The target is a PilZ domain-containing protein from Aurantimonas, possibly a single domain of it. The binder is a nanobody, numbered sequentially along its chain rather than by an antibody scheme.

Target sequence: MTMHSTSPRAENRMVPRRRTRIQPVKIVTLERTFLEDGTAIDRSSKGARIGRYAARRLPAQIELFDEVDRTFQAGTLVWTRGLQIGLRFTGPVIAANRAEILRLTGRYYAIAD

Starting nanobody: DVQLVESGGGLVQPGGSLRLSCAASGRPFSSLSFGWFRQAPGKAREFVVAILPDGDTLDAVSLEGRFTISRDNAKNTVYLQINSLRPEDTAVYYCASKDPSGGILEILFQENLYWGQGTLVTVSS

Here is the predicted structure of the unmutated complex.
């Protein structure tokens, strides 16, 4: 789903959970090193159900990078169901800084920071 | 309301196996999701495994697949098979149920679930 052609950010915030039934995310380490892409199938303030594209092992604790809001949130993996995982959030939502956004959203671009 | 009664707990040796049972009543069994949780002394209650009405399971990442849930719709009973028991598996094991109206994330939050009274499993040499 392409999220960048929509109206100003206010509309996206008003319907984030219902309109983000399929939301692009990145799974990163607690040090914010990229691990893999994923999709948020279901999300609330307390946790998320994430669809994955690979079955490789993940650390028990990760951060979820929201590609639309450009935020990180730490969480613990609780359960698996095939290529889906259940994540319980363990920390606050933290806005990504410019260097982090450039590094994660433009993987093939050169990043000074 | 859903009523849940666990049984089958007891003392087992490390490396052994145990099967817990959870009898359910009060609502149509085949429409419910069921889960097993456990609470070790001094620790928070944690998710072990769940089974959905369609038979799909949710498996706790931390438990390395040693726990298998199953359901028998004819007997209105859910089972937990525990293999390769370790001393750290010592806990009170709780059966829980979720009706179809809520989201799967409620299992993560341990919210809006019906709970049994628990059955004690002790793993000791």
């Amino acid at each position: 789903m392409t999220m960048h052609s929509t109206s100003p950010r206010a509309e996206n915030r008003m319907v984030p959970r219902r309109r983000t039934r399929i939301q692009p995310v990145k799974i990163v380490t607690l040090e914010r090193t990229f691990l893999e892409d994923g999709t948020a199938i279901d999300r609330s303030s307390k946790g998320a159900r994430i669809g994955r594209y690979a079955a490789r092992r993940l650390p028990a604790q990760i951060e979820l990078f929201d590609e639309v809001d450009r935020t990180f949130q730490a969480g613990t993996l609780v359960w698996t169901r095939g290529l889906q995982i259940g994540l319980r959030f363990t920390g606050p939502v933290i806005a990504a800084n410019r260097a982090e956004i450039l590094r994660l959203t433009g993987r093939y671009y050169a990043i000074a920071d | 309301d859903v009523q849940l009664v666990e049984s089958g707990g007891g003392l087992v040796q490390p490396g052994g196996s145990l099967r817990l049972s959870c009898a359910a009543s009060g609502r149509p069994f085949s429409s419910l999701s069921f889960g097993w949780f456990r609470q070790a002394p001094g620790k928070a209650r944690e998710f072990v495994v769940a089974i959905l009405p369609d038979g799909d399971t949710l498996d706790a990442v931390s438990l390395e697949g040693r726990f298998t849930i199953s359901r028998d719709n004819a007997k209105n009973t859910v089972y937990l098979q525990i293999n390769s028991l370790r001393p750290e598996d010592t806990a009170v094991y709780y059966c829980a149920s979720k009706d179809p109206s809520g989201g799967i994330l409620e299992i993560l939050f341990q919210e809006n679930l019906y709970w049994g009274q628990g059955t004690l499993v002790t793993v000791s040499s």

The site lies mostly on strands, spanning target residues D42 to R49 and L77 to R88, and mixes charged side chains with hydrophobic ones such as V78 and W79. All structures here are models, and every effect on binding is predicted from them rather than measured.

Is the F109→I mutant predicted to bind the target worse than the starting nanobody?

Result: No, it is predicted to bind better, and becomes the current lead. In CDR3, F109 lies against target K46 and G47, while isoleucine keeps only K46. The binder's L108 now reaches G47 and its E111 packs against K46, so removing the ring may let the loop settle more closely.

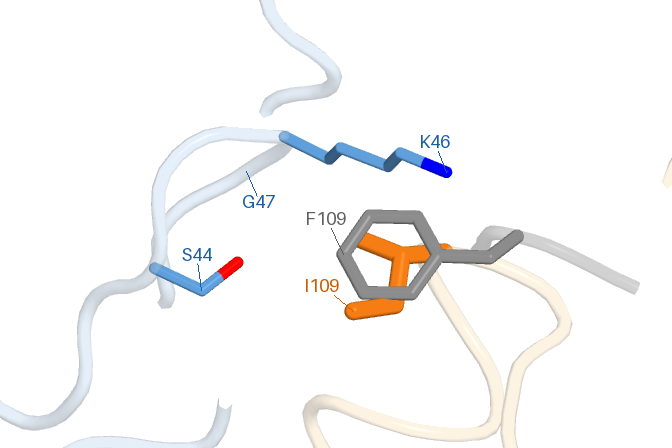
F109→I near target S44, K46 and G47, with the old side chain gray, the new one orange and target residues blue. Each close-up shows one of several predicted models, with close polar atoms joined by dashes; the text follows the consensus of the predictions, so the two can differ.

Is E106→F worth making?

Result: Probably not; binding is predicted to fall. Neither side chain holds a steady target contact from this CDR3 position. Nearby, binder I107 gains target W79, but L105 loses target G47 and E111 stops packing against target K46, which suggests an unhelpful shift of the loop.

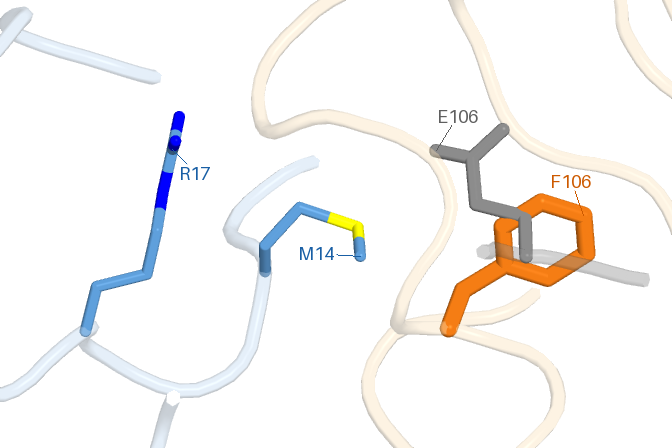
E106→F, with target M14 and R17.

Does P28→T + G103→S sacrifice predicted binding strength?

Result: No, predicted strength improves, and both mutations join the lead. Position 28, in CDR1, has no lasting contact before or after. In CDR3, G103 only grazes target D42, whereas serine hydrogen-bonds to it. A small hydroxyl suits an acidic partner and may explain the gain, though neither mutation is tested alone.

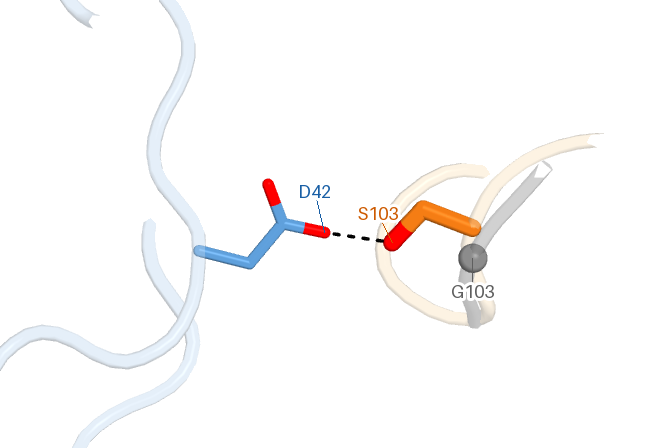
G103→S beside target D42.

True or false: E111→K strengthens predicted binding.

Result: False; computed binding is essentially unchanged, and the lead keeps its glutamate. E111, in CDR3, packs against target K46 and forms a salt bridge with it, and lysine does neither. The pairing apparently contributes little, as is common for salt bridges exposed to water.

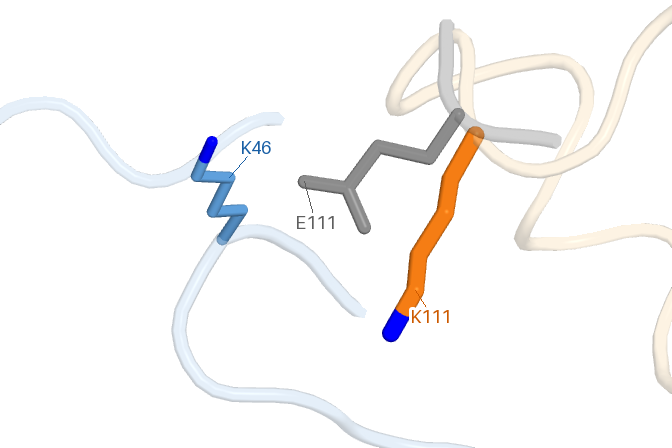
E111→K, with target K46.

Is the L105→N + I109→V mutant expected to bind worse than the current lead?

Result: Yes, it is predicted to be far worse. L105, in CDR3, spreads across target D42, R43, S44, G47 and A48. Asparagine retains the packing on A48 and hydrogen-bonds to the backbone of D42 and G47. Valine at 109 still touches target K46, while binder I104 loses target W79. The new hydrogen bonds may be poor compensation for leucine's nonpolar cover, but the two mutations cannot be judged separately.

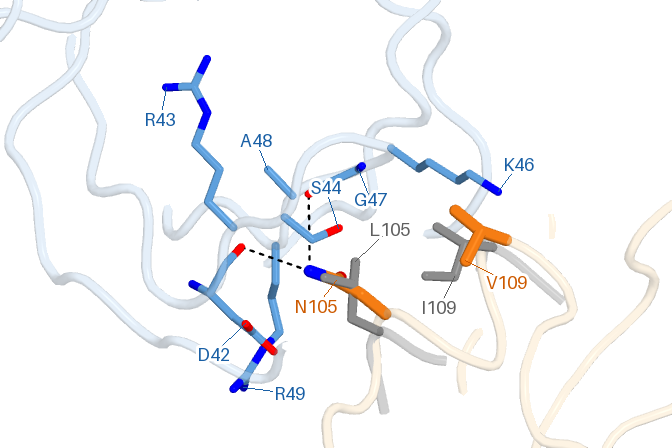
L105→N + I109→V among target D42, R43, S44, K46, G47 and A48.

Would L108→R be a worthwhile change?

Result: Probably not; a large drop in binding is predicted. L108, in CDR3, rests against target V78, W79, G86 and L87. The arginine mutant cannot be placed on the target with confidence, so its contacts are unknown. A long, charged side chain plausibly fits badly in this largely nonpolar spot.

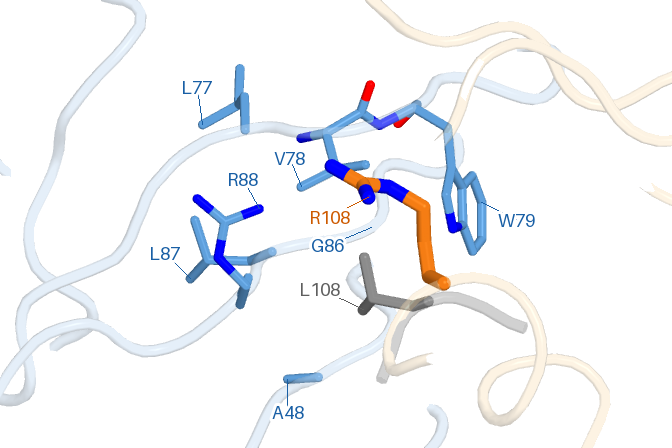
L108→R laid onto the earlier design's pose, with target V78, W79, G86 and L87.

Does D56→N give up any predicted strength?

Result: Yes, the modelled binding weakens. D56, in CDR2, packs against target R81 and forms a salt bridge to it. Asparagine keeps the packing but lacks the charge, and although binder L105 gains target R49, the mutant is left behind. With the shape so similar, the negative charge is probably what matters.

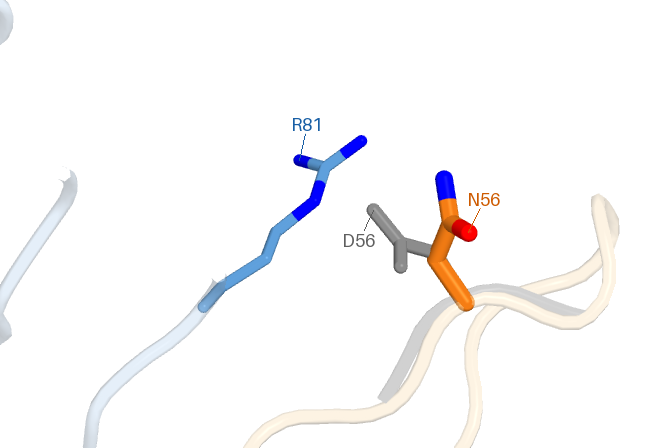
D56→N beside target R81, with the old binder laid onto the new pose.

True or false: I104→P improves predicted binding.

Result: False; expected binding stays about level, and the lead is unchanged. I104, in CDR3, touches target R49 and W79. Proline keeps only R49, which binder L105 now reaches too. The contact between position 104 and W79 seems dispensable, or else is offset.

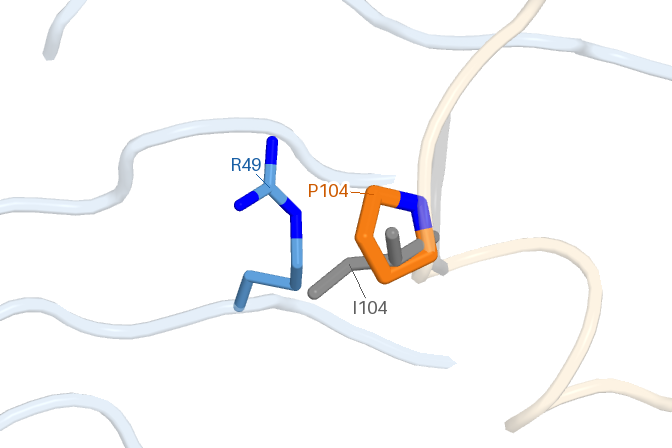
I104→P near target R49, with the old binder laid onto the new pose.

Is the I107→F mutant a worse binder than the current lead, as modelled?

Result: No, it is predicted to be better, and takes over as lead. Neither residue at this CDR3 position makes a steady target contact, though neighbouring L108 gains target R88. The ring may help shape the loop, but the contacts give no clear explanation.

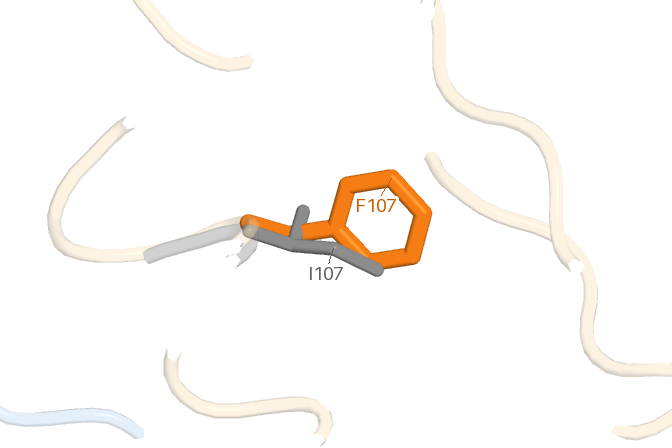
I107→F, with no target residue close enough to be drawn.

How about S103→R + L108→M: is it worth it?

Result: Probably not; weaker binding is expected. Arginine replaces serine's hydrogen bond to target D42 with a salt bridge and also bonds to the backbone of target R43. Methionine keeps target V78, W79, G86 and L87, gains A48, and loses G47 and R88. Either longer side chain could be responsible, so an attractive charge pair does not guarantee a better mutant.

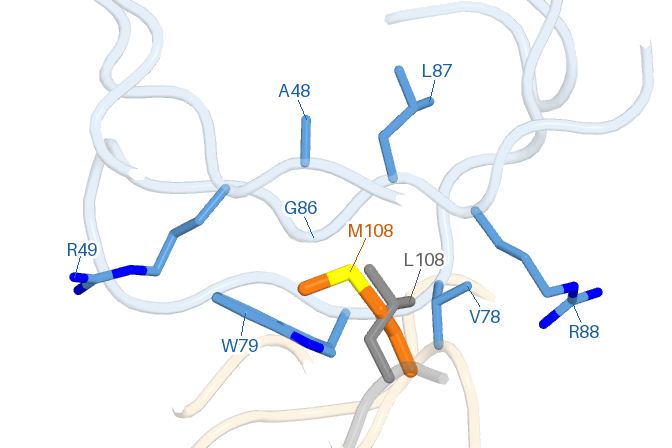
L108→M among target A48, V78, W79, G86, L87 and R88.

Does L108→I cost predicted binding strength?

Result: Yes, some predicted strength is lost, and the lead stands. Isoleucine holds on to target W79, G86, L87 and R88 but lets go of G47 and V78. It matches leucine in size yet branches nearer the backbone, which may be awkward in a confined space.

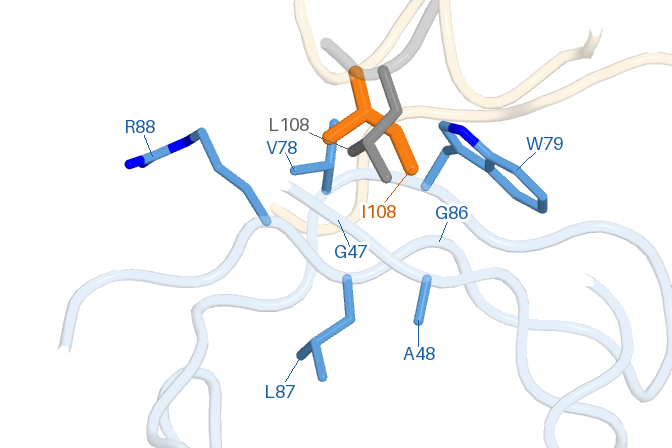
L108→I, with target G47, V78, W79, G86, L87 and R88.

True or false: I104→Q tightens binding in the models.

Result: False; predicted binding hardly moves, so isoleucine stays. Glutamine still packs against target R49 and exchanges the W79 contact for a hydrogen bond to target R81. Together with the proline mutant, this suggests a position that tolerates quite different chemistry.

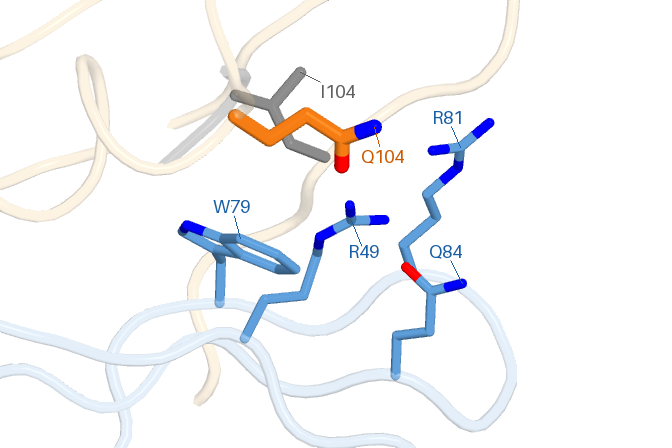
I104→Q near target R49, W79 and R81, with the old binder laid onto the new pose.

Is the L52→E mutant predicted to bind less well than the current lead?

Result: Yes, it is predicted to be worse. L52, in CDR2, merely brushes target R81, while glutamate forms a salt bridge with it. Binder D54 and D56 already pair with that arginine, so another acid may add more repulsion and cost of shedding water than attraction.

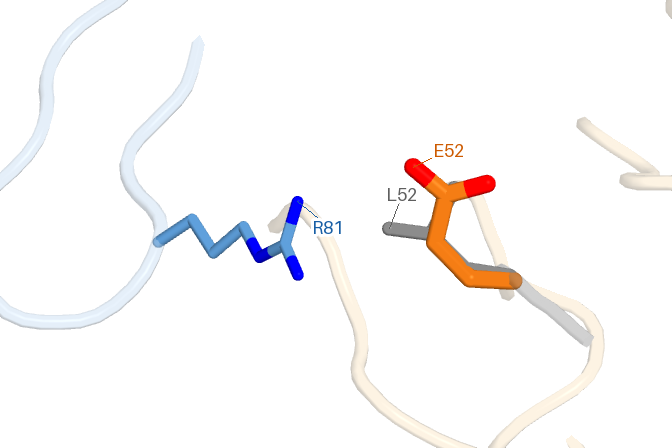
L52→E beside target R81, with the old binder laid onto the new pose.

Is there a case for L58→W?

Result: Probably not; binding is predicted to fall sharply. L58, in CDR2, sits against target W79 and R81. Tryptophan keeps both and extends to R49 and Q84, while binder L108 loses target R88. The large ring may wedge the surfaces out of their best fit despite touching more of the target.

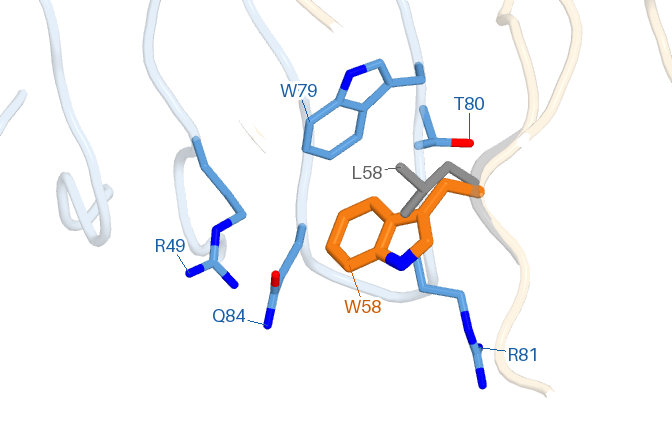
L58→W among target R49, W79, R81 and Q84.

Does D59→Q sacrifice modelled binding strength?

Result: No, predicted strength is preserved, though the lead is not replaced. At this CDR2 position, both residues hydrogen-bond through their backbone to the backbone of target T80. That bond needs no particular side chain, which probably explains the indifference.

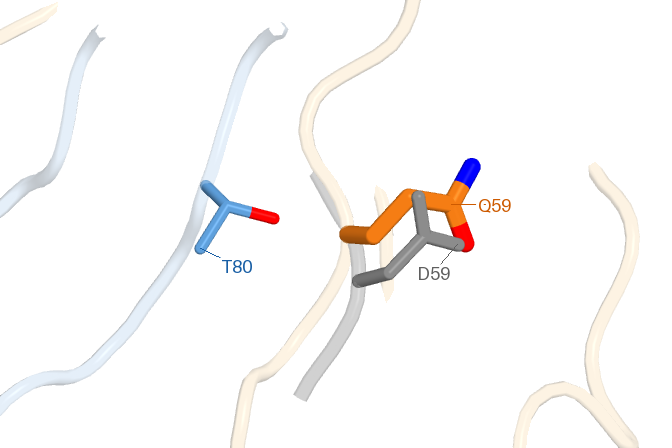
D59→Q beside target T80.

True or false: L108→A strengthens predicted binding.

Result: True, computed binding improves, and this mutant becomes the lead. Alanine keeps target V78 and G86 while giving up leucine's contacts with G47, W79, L87 and R88. Since arginine, isoleucine and the methionine double mutant all fare worse than leucine, the space may be tight, with a methyl group fitting more comfortably than anything bulkier tried.

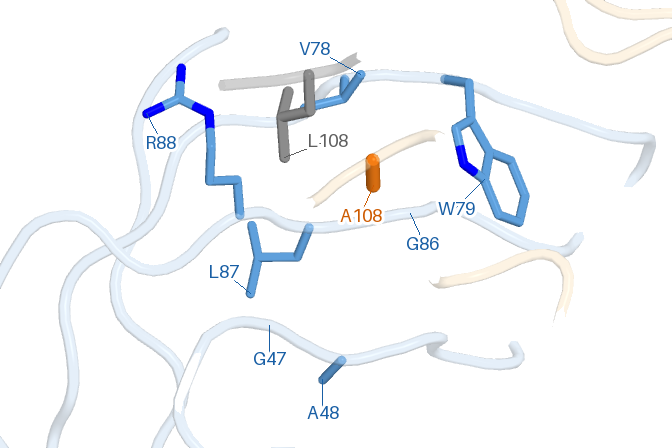
L108→A, with target G47, V78, W79, G86, L87 and R88.

Is the E111→S mutant expected to bind worse than the current lead?

Result: No, it is predicted to be about equivalent, and is not adopted. In this lead E111 no longer has a steady target contact, and serine makes none either. As with lysine earlier, the side chain here appears to matter little.

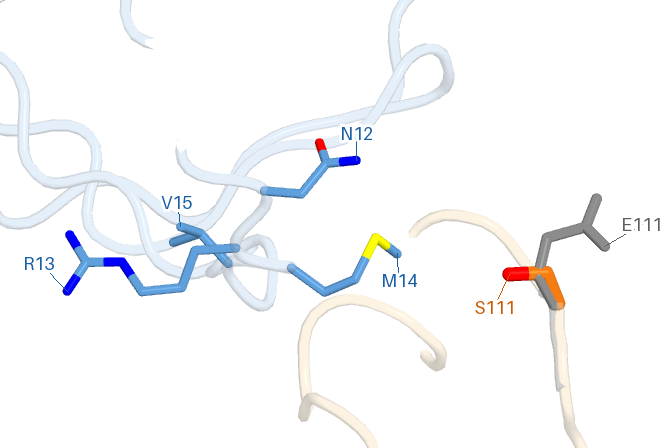
E111→S, with target N12, R13, M14 and V15.

The best design overall carries P28→T + G103→S + I107→F + L108→A + F109→I. It is predicted to bind far better than the starting nanobody, and its interface is modelled with confidence.

Final nanobody: DVQLVESGGGLVQPGGSLRLSCAASGRTFSSLSFGWFRQAPGKAREFVVAILPDGDTLDAVSLEGRFTISRDNAKNTVYLQINSLRPEDTAVYYCASKDPSGSILEFAIQENLYWGQGTLVTVSS

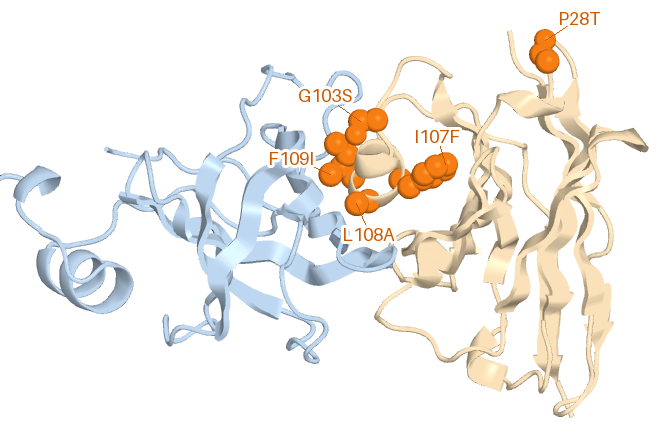
The whole final complex, with the target pale blue, the binder pale orange and the side chains that differ from the start as orange spheres.

The predictions favor a binder that covers target V78 and W79 with well-fitted hydrophobic side chains: framework F47 and V61, both untested here, a leucine at 58 and a small alanine at 108. Backbone hydrogen bonds from binder positions 59 and 61 to target T80 and V78 hold the strand alongside. Target R81 is best met by the existing aspartates at 54 and 56, with leucine at 52.

Across the rest of the site, the models favor serine at 103 facing target D42 and leucine at 105 over target D42, R43, G47 and A48, though the evidence for both comes from double mutants. They also prefer isoleucine to phenylalanine at 109, against target K46, and phenylalanine at 107, which seems to act indirectly. Positions 59, 104 and 111 tolerate the substitutions tried.

The predictions argue against tryptophan at 58, charge or bulk at 108, phenylalanine at 106, and either removing the acid at 56 or adding one at 52. On this target, fit appears to matter more than how much a side chain touches.